The target was an Hpt domain-containing protein from Vibrio.

Target sequence: MIDIAQLEEMFEGDKELIQALFMAYLDDNSQAESKVQENVTNKNFEQLFFISHTLYGTLFNLCEFDITPNLKQLEEAARDGELSSTEDLTKVLTELPKIEQQMQAYIS

Starting nanobody, numbered sequentially along the chain: QVQLVESGGALVQPGGSLRLSCAASGFTVSTYNMRWYRQAPGKEREWVAGMLSIFGGTSYEDSVKGRFTISRDDARNTVYLQMNSLKPEDTAVYYCNVALLGNYWGQGTQVTVSS

Predicted complex (target, then binder):
């Protein structure tokens, strides 16, 4: 989950800017859960590395600190041609849609 | 065409039980991650439970752990939420959700827990 209080402090309470950042994320990453799961199933480590690296950087900059460690583990494992633990993968796949819903609630 | 239809919401007393159903069409429930959310009046929609299509993984929000169970009937293309030991704070509209090429939501079913 995104730390909304910290994100608002970072942007000095500029809610319109935060809404724009969330809309940009949702536009670019609305299929992130599906893509992560598909590439896990197919063991496409090149794409898993790319997706996890991109999601890590994007979400960390939006003050998401709960699943970003798990995304880093997924990225590092994929770099080595491996899957991270089932626990890491389960957390990432469970939390991505909750983060998207958090953003949608903020925008509406 | 993706469609989700929730049913089974009712008025129940505290300590009671309900089973919610989410009938899906336009996709196969066993292929995608299925979720239950709820929204109480004046509050934001919150995640309640999820079922992954891989790993056999189910997960629950802490306040419902041990009371709620998500399950699936593949022959009926239906997802369930068994809710036991219901409390007044469980009062909400309950929504089924799937993420495909977009987020799809049902219209919701009202659960009211009151004496």
């Amino acid at each position: 989950m995104i730390d909304i209080a910290q994100l608002e402090e970072m942007f000095e309470g500029d809610k319109e800017l935060i809404q724009a950042l969330f809309m940009a994320y949702l536009d670019d990453n609305s299929q992130a859960e599906s893509k992560v799961q598909e590439n896990v199933t197919n063991k496409n480590f090149e794409q898993l590395f790319f997706i996890s690296h991109t999601l890590y950087g994007t979400l960390f900059n939006l003050c998401e600190f709960d699943i970003t460690p798990n995304l880093k583990q997924l990225e590092e494992a994929a770099r080595d041609g491996e899957l991270s633990s089932t626990e890491d993968l389960t957390k990432v796949l469970t939390e991505l849609p909750k983060i998207e819903q958090q953003m949608q609630a903020y925008i509406s | 065409q993706v469609q989700l239809v929730e049913s089974g919401g009712a008025l129940v007393q505290p300590g009671g039980s309900l089973r919610l159903s989410c009938a899906a069409s336009g996709f196969t429930v066993s292929t995608y991650n299925m979720r239950w959310y709820r929204q109480a009046p004046g509050k934001e929609r919150e995640w309640v439970a999820g079922m992954l299509s891989i790993f056999g993984g189910t997960s629950y929000e802490d306040s419902v752990k041990g009371r709620f169970t998500i399950s699936r009937d593949d022959a009926r293309n239906t997802v369930y939420l068994q809710m036991n030991s219901l409390k007044p704070e469980d009062t909400a509209v309950y929504y089924c959700n799937v993420a495909l090429l977009g987020n799809y939501w049902g219209q919701g079913t009202q659960v009211t827990v009151s004496s």

Every structure and every effect on binding described here is a computational prediction, not an experimental measurement.

The first variant combined Ile54Asn and Phe55Asn in the binder's CDR2, and it ranked far lower than the starting design. Ile54 had packed against the target's Gln37 and Leu93, and Phe55 against Thr86 and Leu89. With asparagine at both positions, no reliable binding pose emerged. Small polar amides are poor substitutes for hydrocarbon next to leucines, so lost nonpolar packing was a likely cause, although the two replacements could not be judged separately.

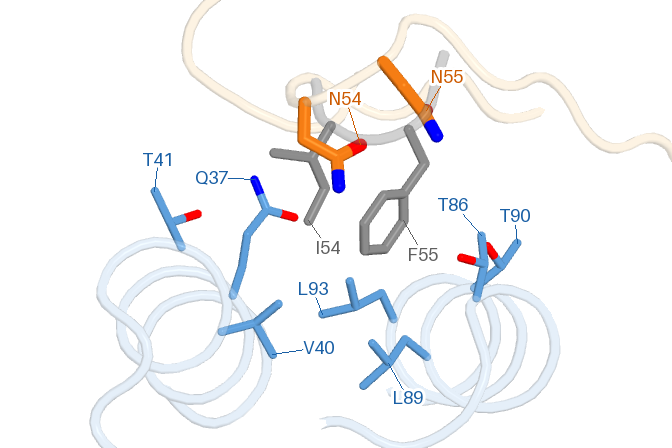
Ile54Asn and Phe55Asn laid onto the earlier design's pose near target Gln37, Thr86, Leu89 and Leu93, with old side chains gray, new ones orange and target residues blue. In every panel, a dashed line is a polar contact in that particular model; the discussion ignores those that don't recur across predictions.

Ser53Tyr, also in CDR2, was predicted to impair binding severely. The serine had formed a hydrogen bond with the target's Gln37, whereas the tyrosine variant could not be placed on the target with confidence. Tyrosine keeps a hydroxyl but carries it beyond a large ring, which probably made it too long for the same role.

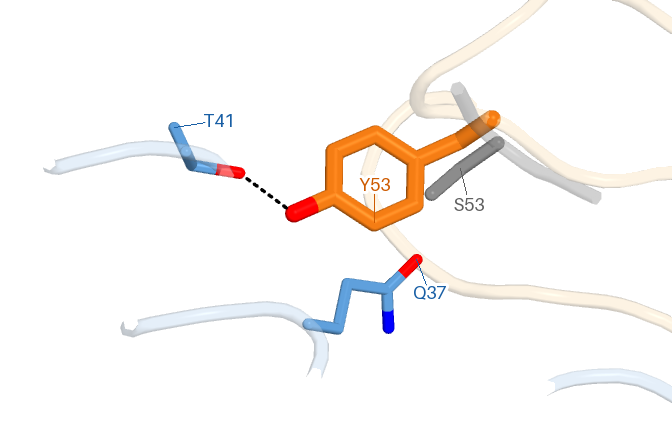
Ser53Tyr with target Gln37 and Thr41.

With Leu101Gly in CDR3, the design ranked higher. Leucine had only grazed the target's Gln31, and glycine did the same, so the contacts did not explain the gain. A bulky nonpolar group may have been of little use at this polar edge. The variant became the best design so far.

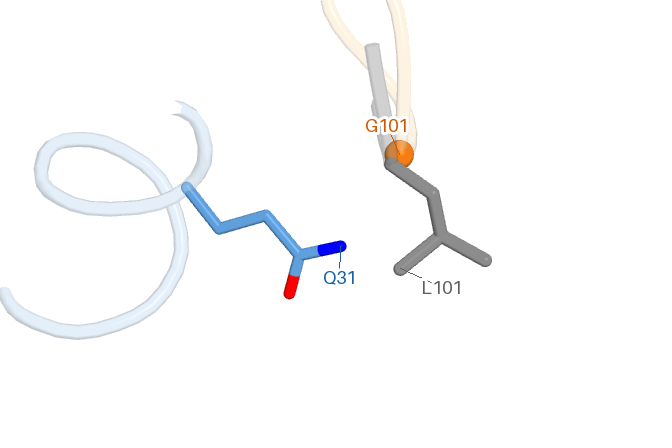
Leu101Gly with target Gln31.

Pairing Phe55Ile with Gly101Asp gave a much lower ranking. The binder's Phe55 had rested on target Thr86 and Leu89, while Gly101 had barely reached Gln31; after the replacements, the pose was uncertain. Isoleucine may have been unable to cover the surface that the flat ring had, but the new charge in CDR3 could also have contributed.

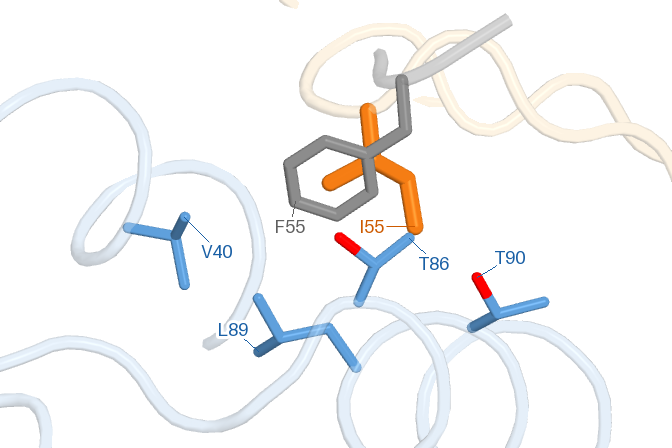
Phe55Ile with target Val40, Thr86, Leu89 and Thr90.

Gly57Thr in CDR2 and Ala99Gly in CDR3 were together predicted to improve binding. Gly57 had made no lasting contact, whereas threonine lightly touched the target's Thr90. Binder position 99 brushed target Glu33 both before and after, and the backbone of Gly101 gained a hydrogen bond to target Gln31. Threonine may have extended the contact surface, or glycine may have let CDR3 settle differently. Neither was isolated, and both were carried forward.

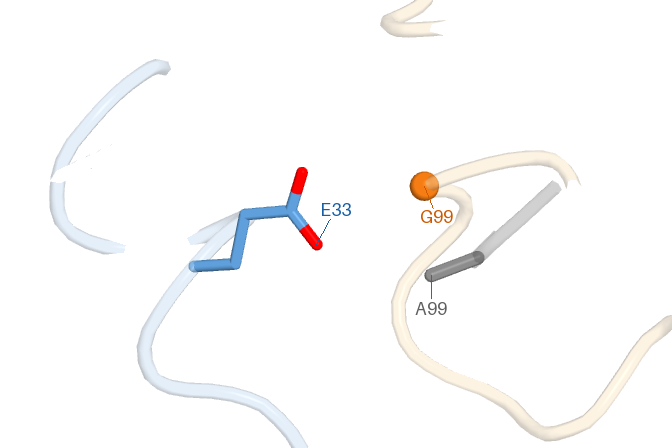
Ala99Gly with target Glu33.

Met34Val in CDR1 left the ranking about the same. Neither side chain had a persistent contact with the target, as expected at a position that usually faces the nanobody's core. The hydrogen bond from the binder's Gly101 backbone to target Gln31 disappeared without evident cost, suggesting that it mattered little. Methionine was retained.

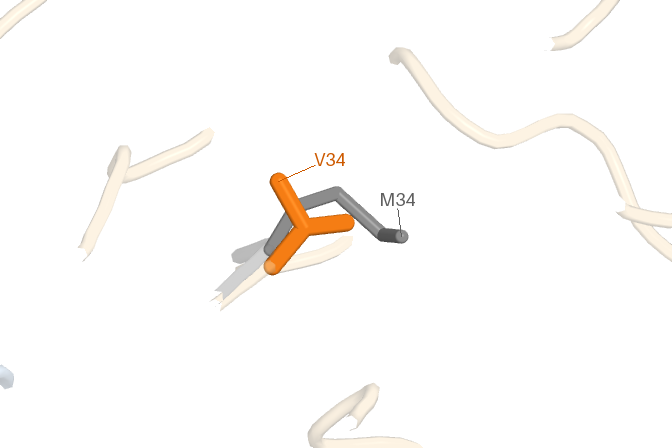
Met34Val, with no target residue close enough to be drawn.

Predicted binding was essentially unchanged by Thr31Asp, another CDR1 replacement. Threonine had made glancing contact with the target's Gln37, and aspartate had no steady partner. A charge that stays in solvent generally costs little and offers little, which may have been the case here. The best design so far kept its threonine.

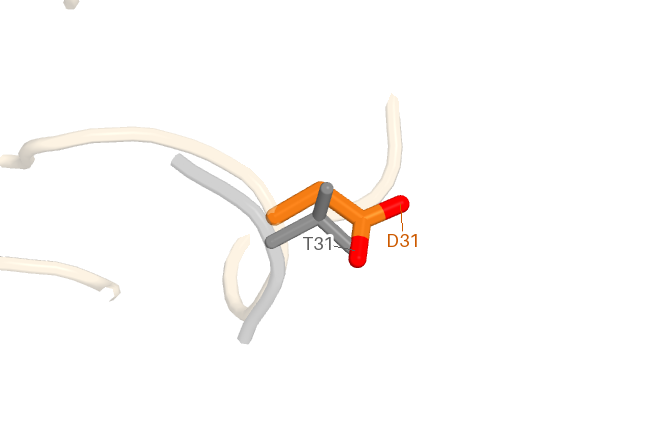
Thr31Asp, with no target residue near enough to be shown.

The Gly101Asn variant ranked about level with the best design so far. The glycine's backbone hydrogen bond to target Gln31 gave way to a faint touch by asparagine. This CDR3 position therefore seemed to accept a modest polar side chain as readily as none, and again that hydrogen bond appeared dispensable. Glycine stayed.

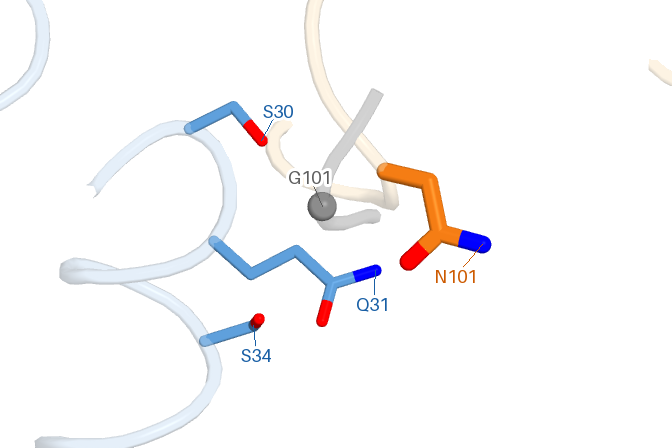
Gly101Asn with target Ser30, Gln31 and Ser34.

Leu52Phe and Phe55Leu, which exchanged an aliphatic and an aromatic side chain within CDR2, were predicted to impair binding greatly. Leu52 had packed on the target's Thr90 and Leu93, and phenylalanine reached Thr94 as well. Leu55 kept Leu89 but met Thr90 in place of Thr86. Nearby, the binder's Ser53 lost its hydrogen bond to Gln37, and Ile54 moved from Leu93 to Val40. A new backbone hydrogen bond from framework Arg45 to target Gln101 did not compensate. Since the loop's composition was unchanged, the placement of each shape apparently mattered more than overall hydrophobicity.

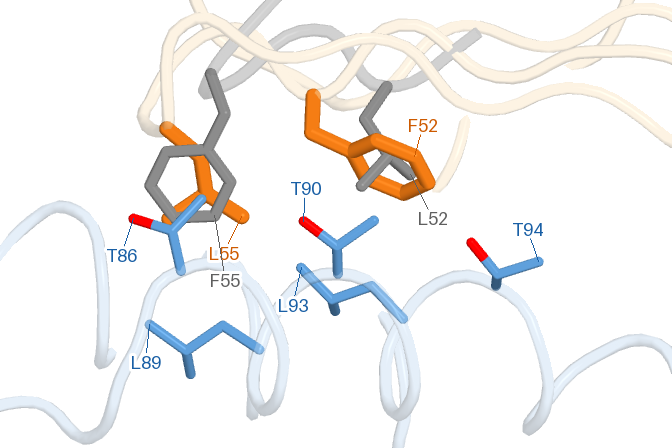
Phe55Leu and Leu52Phe with target Thr86, Leu89, Thr90, Leu93 and Thr94.

A variant carrying Ser53Tyr and Gly99Ala ranked far lower. Tyrosine packed against the target's Gln37 and hydrogen-bonded to Thr41, replacing the serine's bond to Gln37, while the binder's Ile54 lost contact with Leu93. Alanine brushed target Ser34 in addition to the Glu33 that glycine had touched. Because Ser53Tyr had already fared badly alone, it was the likelier cause: even with new partners, the ring may have disturbed the seating of CDR2.

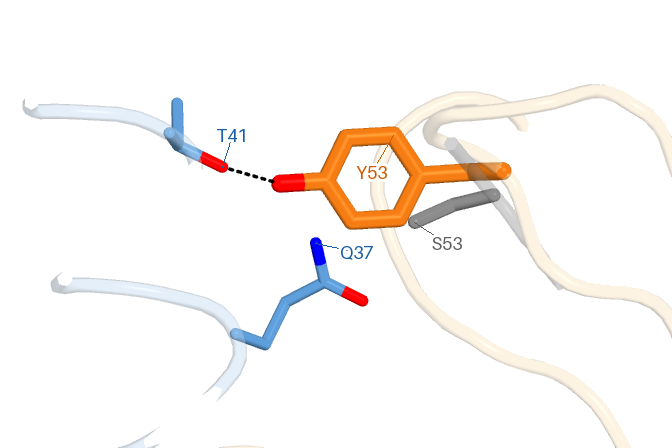
Ser53Tyr with target Gln37 and Thr41.

Arg35Lys in CDR1, together with Leu52Gly, greatly impaired predicted binding. Arginine had formed a salt bridge with the target's Glu33 and lain against Pro97, and leucine had covered Thr90 and Leu93. The variant had no dependable pose. Lysine preserves the charge but lacks arginine's broad, flat guanidinium group, and glycine removes the packing side chain altogether. Either loss could have been responsible.

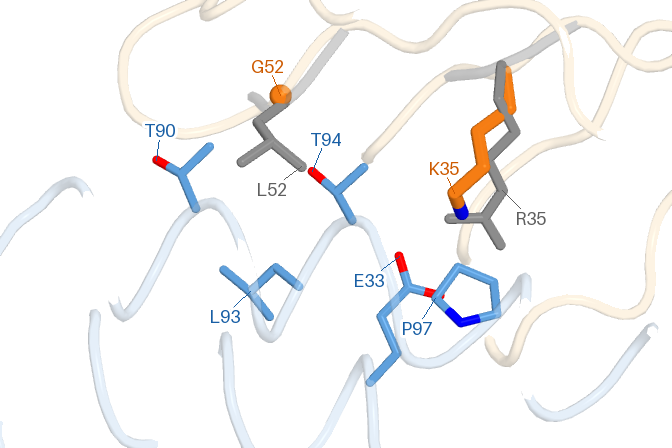
Arg35Lys and Leu52Gly laid onto the earlier design's pose, with target Glu33, Thr90, Leu93, Thr94 and Pro97.

Thr31Ser with Arg35Glu also ranked much lower. No convincing complex was obtained, so neither the threonine's light touch on target Gln37 nor the arginine's contacts with Glu33 and Pro97 had a clear counterpart. Binder position 31 had already tolerated aspartate, which pointed to the charge reversal at position 35. In the earlier pose, it would have set one carboxylate against another where a salt bridge had been.

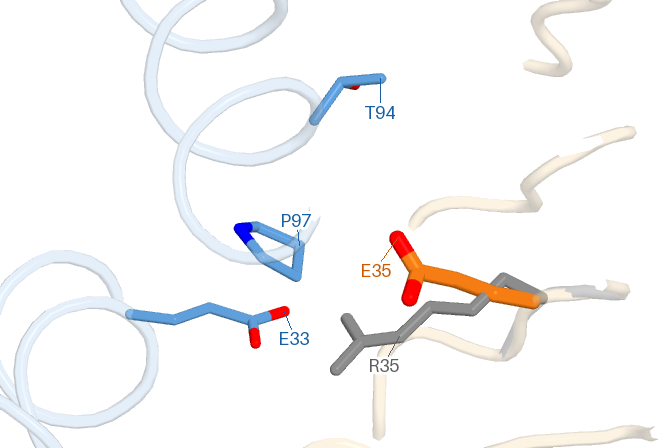
Arg35Glu laid onto the earlier design's pose, with target Glu33, Thr94 and Pro97.

Combining Arg35Trp with Ile54Met lowered the ranking sharply. Tryptophan still packed on the target's Pro97 and added Thr94, but it could not supply the salt bridge to Glu33. Methionine kept Gln37 and reached Val40 and Thr41 while giving up Leu93. The added packing apparently did not make up for what was lost. The missing charge pair was a plausible cause, though the methionine's share was unknown.

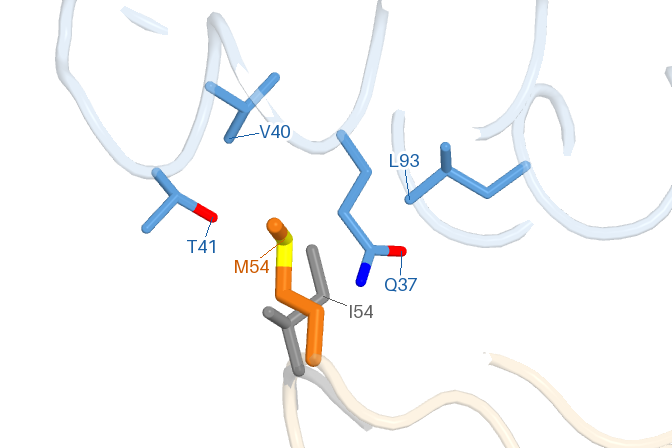
Ile54Met with target Gln37, Val40, Thr41 and Leu93.

Phe55His and Gly99Asn were predicted to impair binding markedly. The phenylalanine's packing on target Thr86 and Leu89 and the glycine's slight contact with Glu33 gave way to an unresolved binding mode. Histidine is aromatic, but smaller and more polar than phenylalanine, and may have suited Leu89 poorly. Asparagine could equally have crowded the base of CDR3.

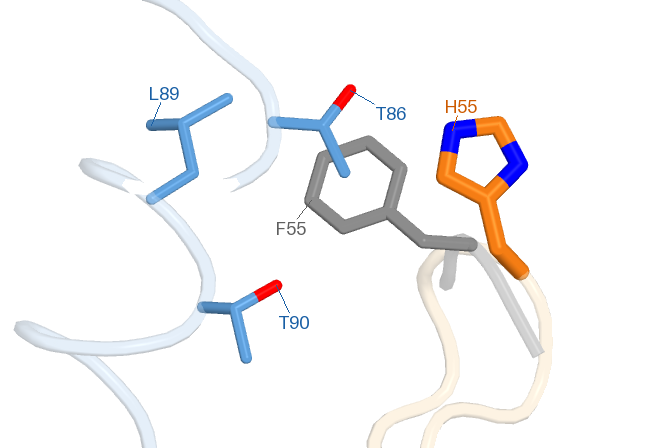
Phe55His with target Thr86, Leu89 and Thr90.

The variant with Thr31Asp and Leu52Ile ranked higher. Aspartate again gave up the threonine's slight contact with target Gln37, and isoleucine packed on Thr90 and Leu93 as leucine had. Around it, the binder's Thr57 now packed against Thr90, and Ile54 shifted from Leu93 to Val40. Thr31Asp alone had made no clear difference, so the gain probably came from Leu52Ile, whose branch nearer the backbone may have adjusted the fit of CDR2. Both replacements entered the best design so far.

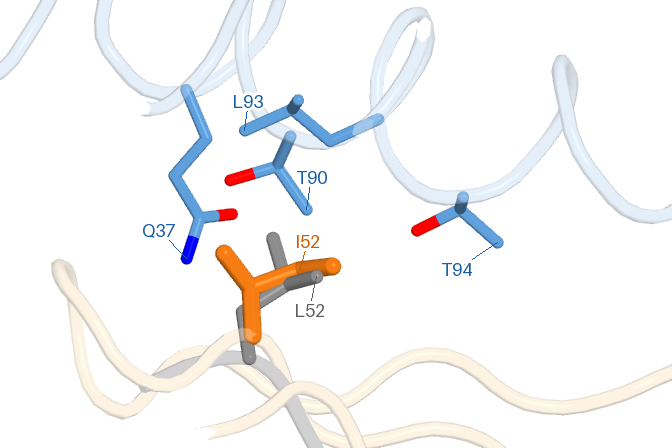
Leu52Ile with target Gln37, Thr90, Leu93 and Thr94.

Asn33Asp in CDR1, joined with Ile52Gly, produced a far lower ranking. The binder's Asn33 had hydrogen-bonded to the target's Glu33 and Gln37, and Ile52 had lain on Thr90 and Leu93; the variant yielded no trustworthy pose. Aspartate lacks the amide's hydrogen-bond donor and would bring a negative charge close to Glu33, while glycine would leave a gap over Leu93. Their separate effects could not be distinguished.

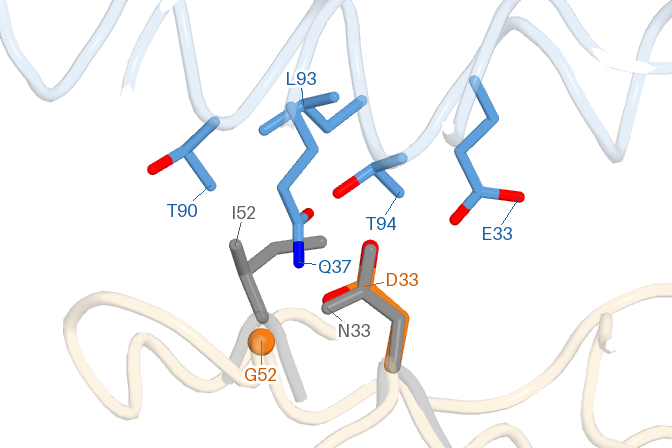
Asn33Asp and Ile52Gly laid onto the earlier design's pose, with target Glu33, Gln37, Thr90, Leu93 and Thr94.

The best design overall carried Thr31Asp, Leu52Ile, Gly57Thr, Ala99Gly and Leu101Gly. It ranked far higher than the starting nanobody, and its interface was predicted with confidence.

Final sequence: QVQLVESGGALVQPGGSLRLSCAASGFTVSDYNMRWYRQAPGKEREWVAGMISIFGTTSYEDSVKGRFTISRDDARNTVYLQMNSLKPEDTAVYYCNVGLGGNYWGQGTQVTVSS

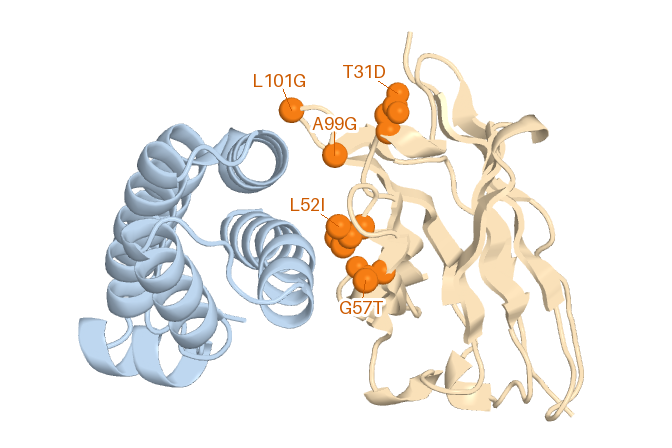
The whole final complex, with the target pale blue, the binder pale orange and side chains that differ from the start as orange spheres.

The predictions favored a binder that met the target's helical face with both precise polar groups and closely fitted nonpolar ones. On the polar side, the binder's Arg35 paired with target Glu33 and packed on Pro97, Asn33 hydrogen-bonded to Glu33 and Gln37, and the small Ser53 bonded to Gln37. This region appeared to want a positive charge and compact hydrogen-bond donors.

CDR2 supplied most of the packing. The favored arrangement placed a branched aliphatic side chain, Ile52, on target Thr90 and Leu93, another, Ile54, on Gln37 and Val40, and the nonpolar ring of Phe55 on Thr86 and Leu89. In the final model, the binder's Thr57 both packed on and hydrogen-bonded to Thr90, while framework Trp47, never varied, lay against Thr94 and Lys98. Away from these anchors, binder positions 31 and 34 tolerated the single replacements tried, position 101 did better with glycine than with leucine and about as well with asparagine as with glycine, and the best design had glycine at 99.

The predictions argued against a bulky ring at binder position 53, acidic residues facing the target's Glu33, the loss of Arg35 or Phe55, and glycine at position 52. Only the first of these was tested alone, so the others rested on paired replacements. Added contacts did not by themselves raise the ranking, and the predicted gains came from modest adjustments that left the main anchors in place.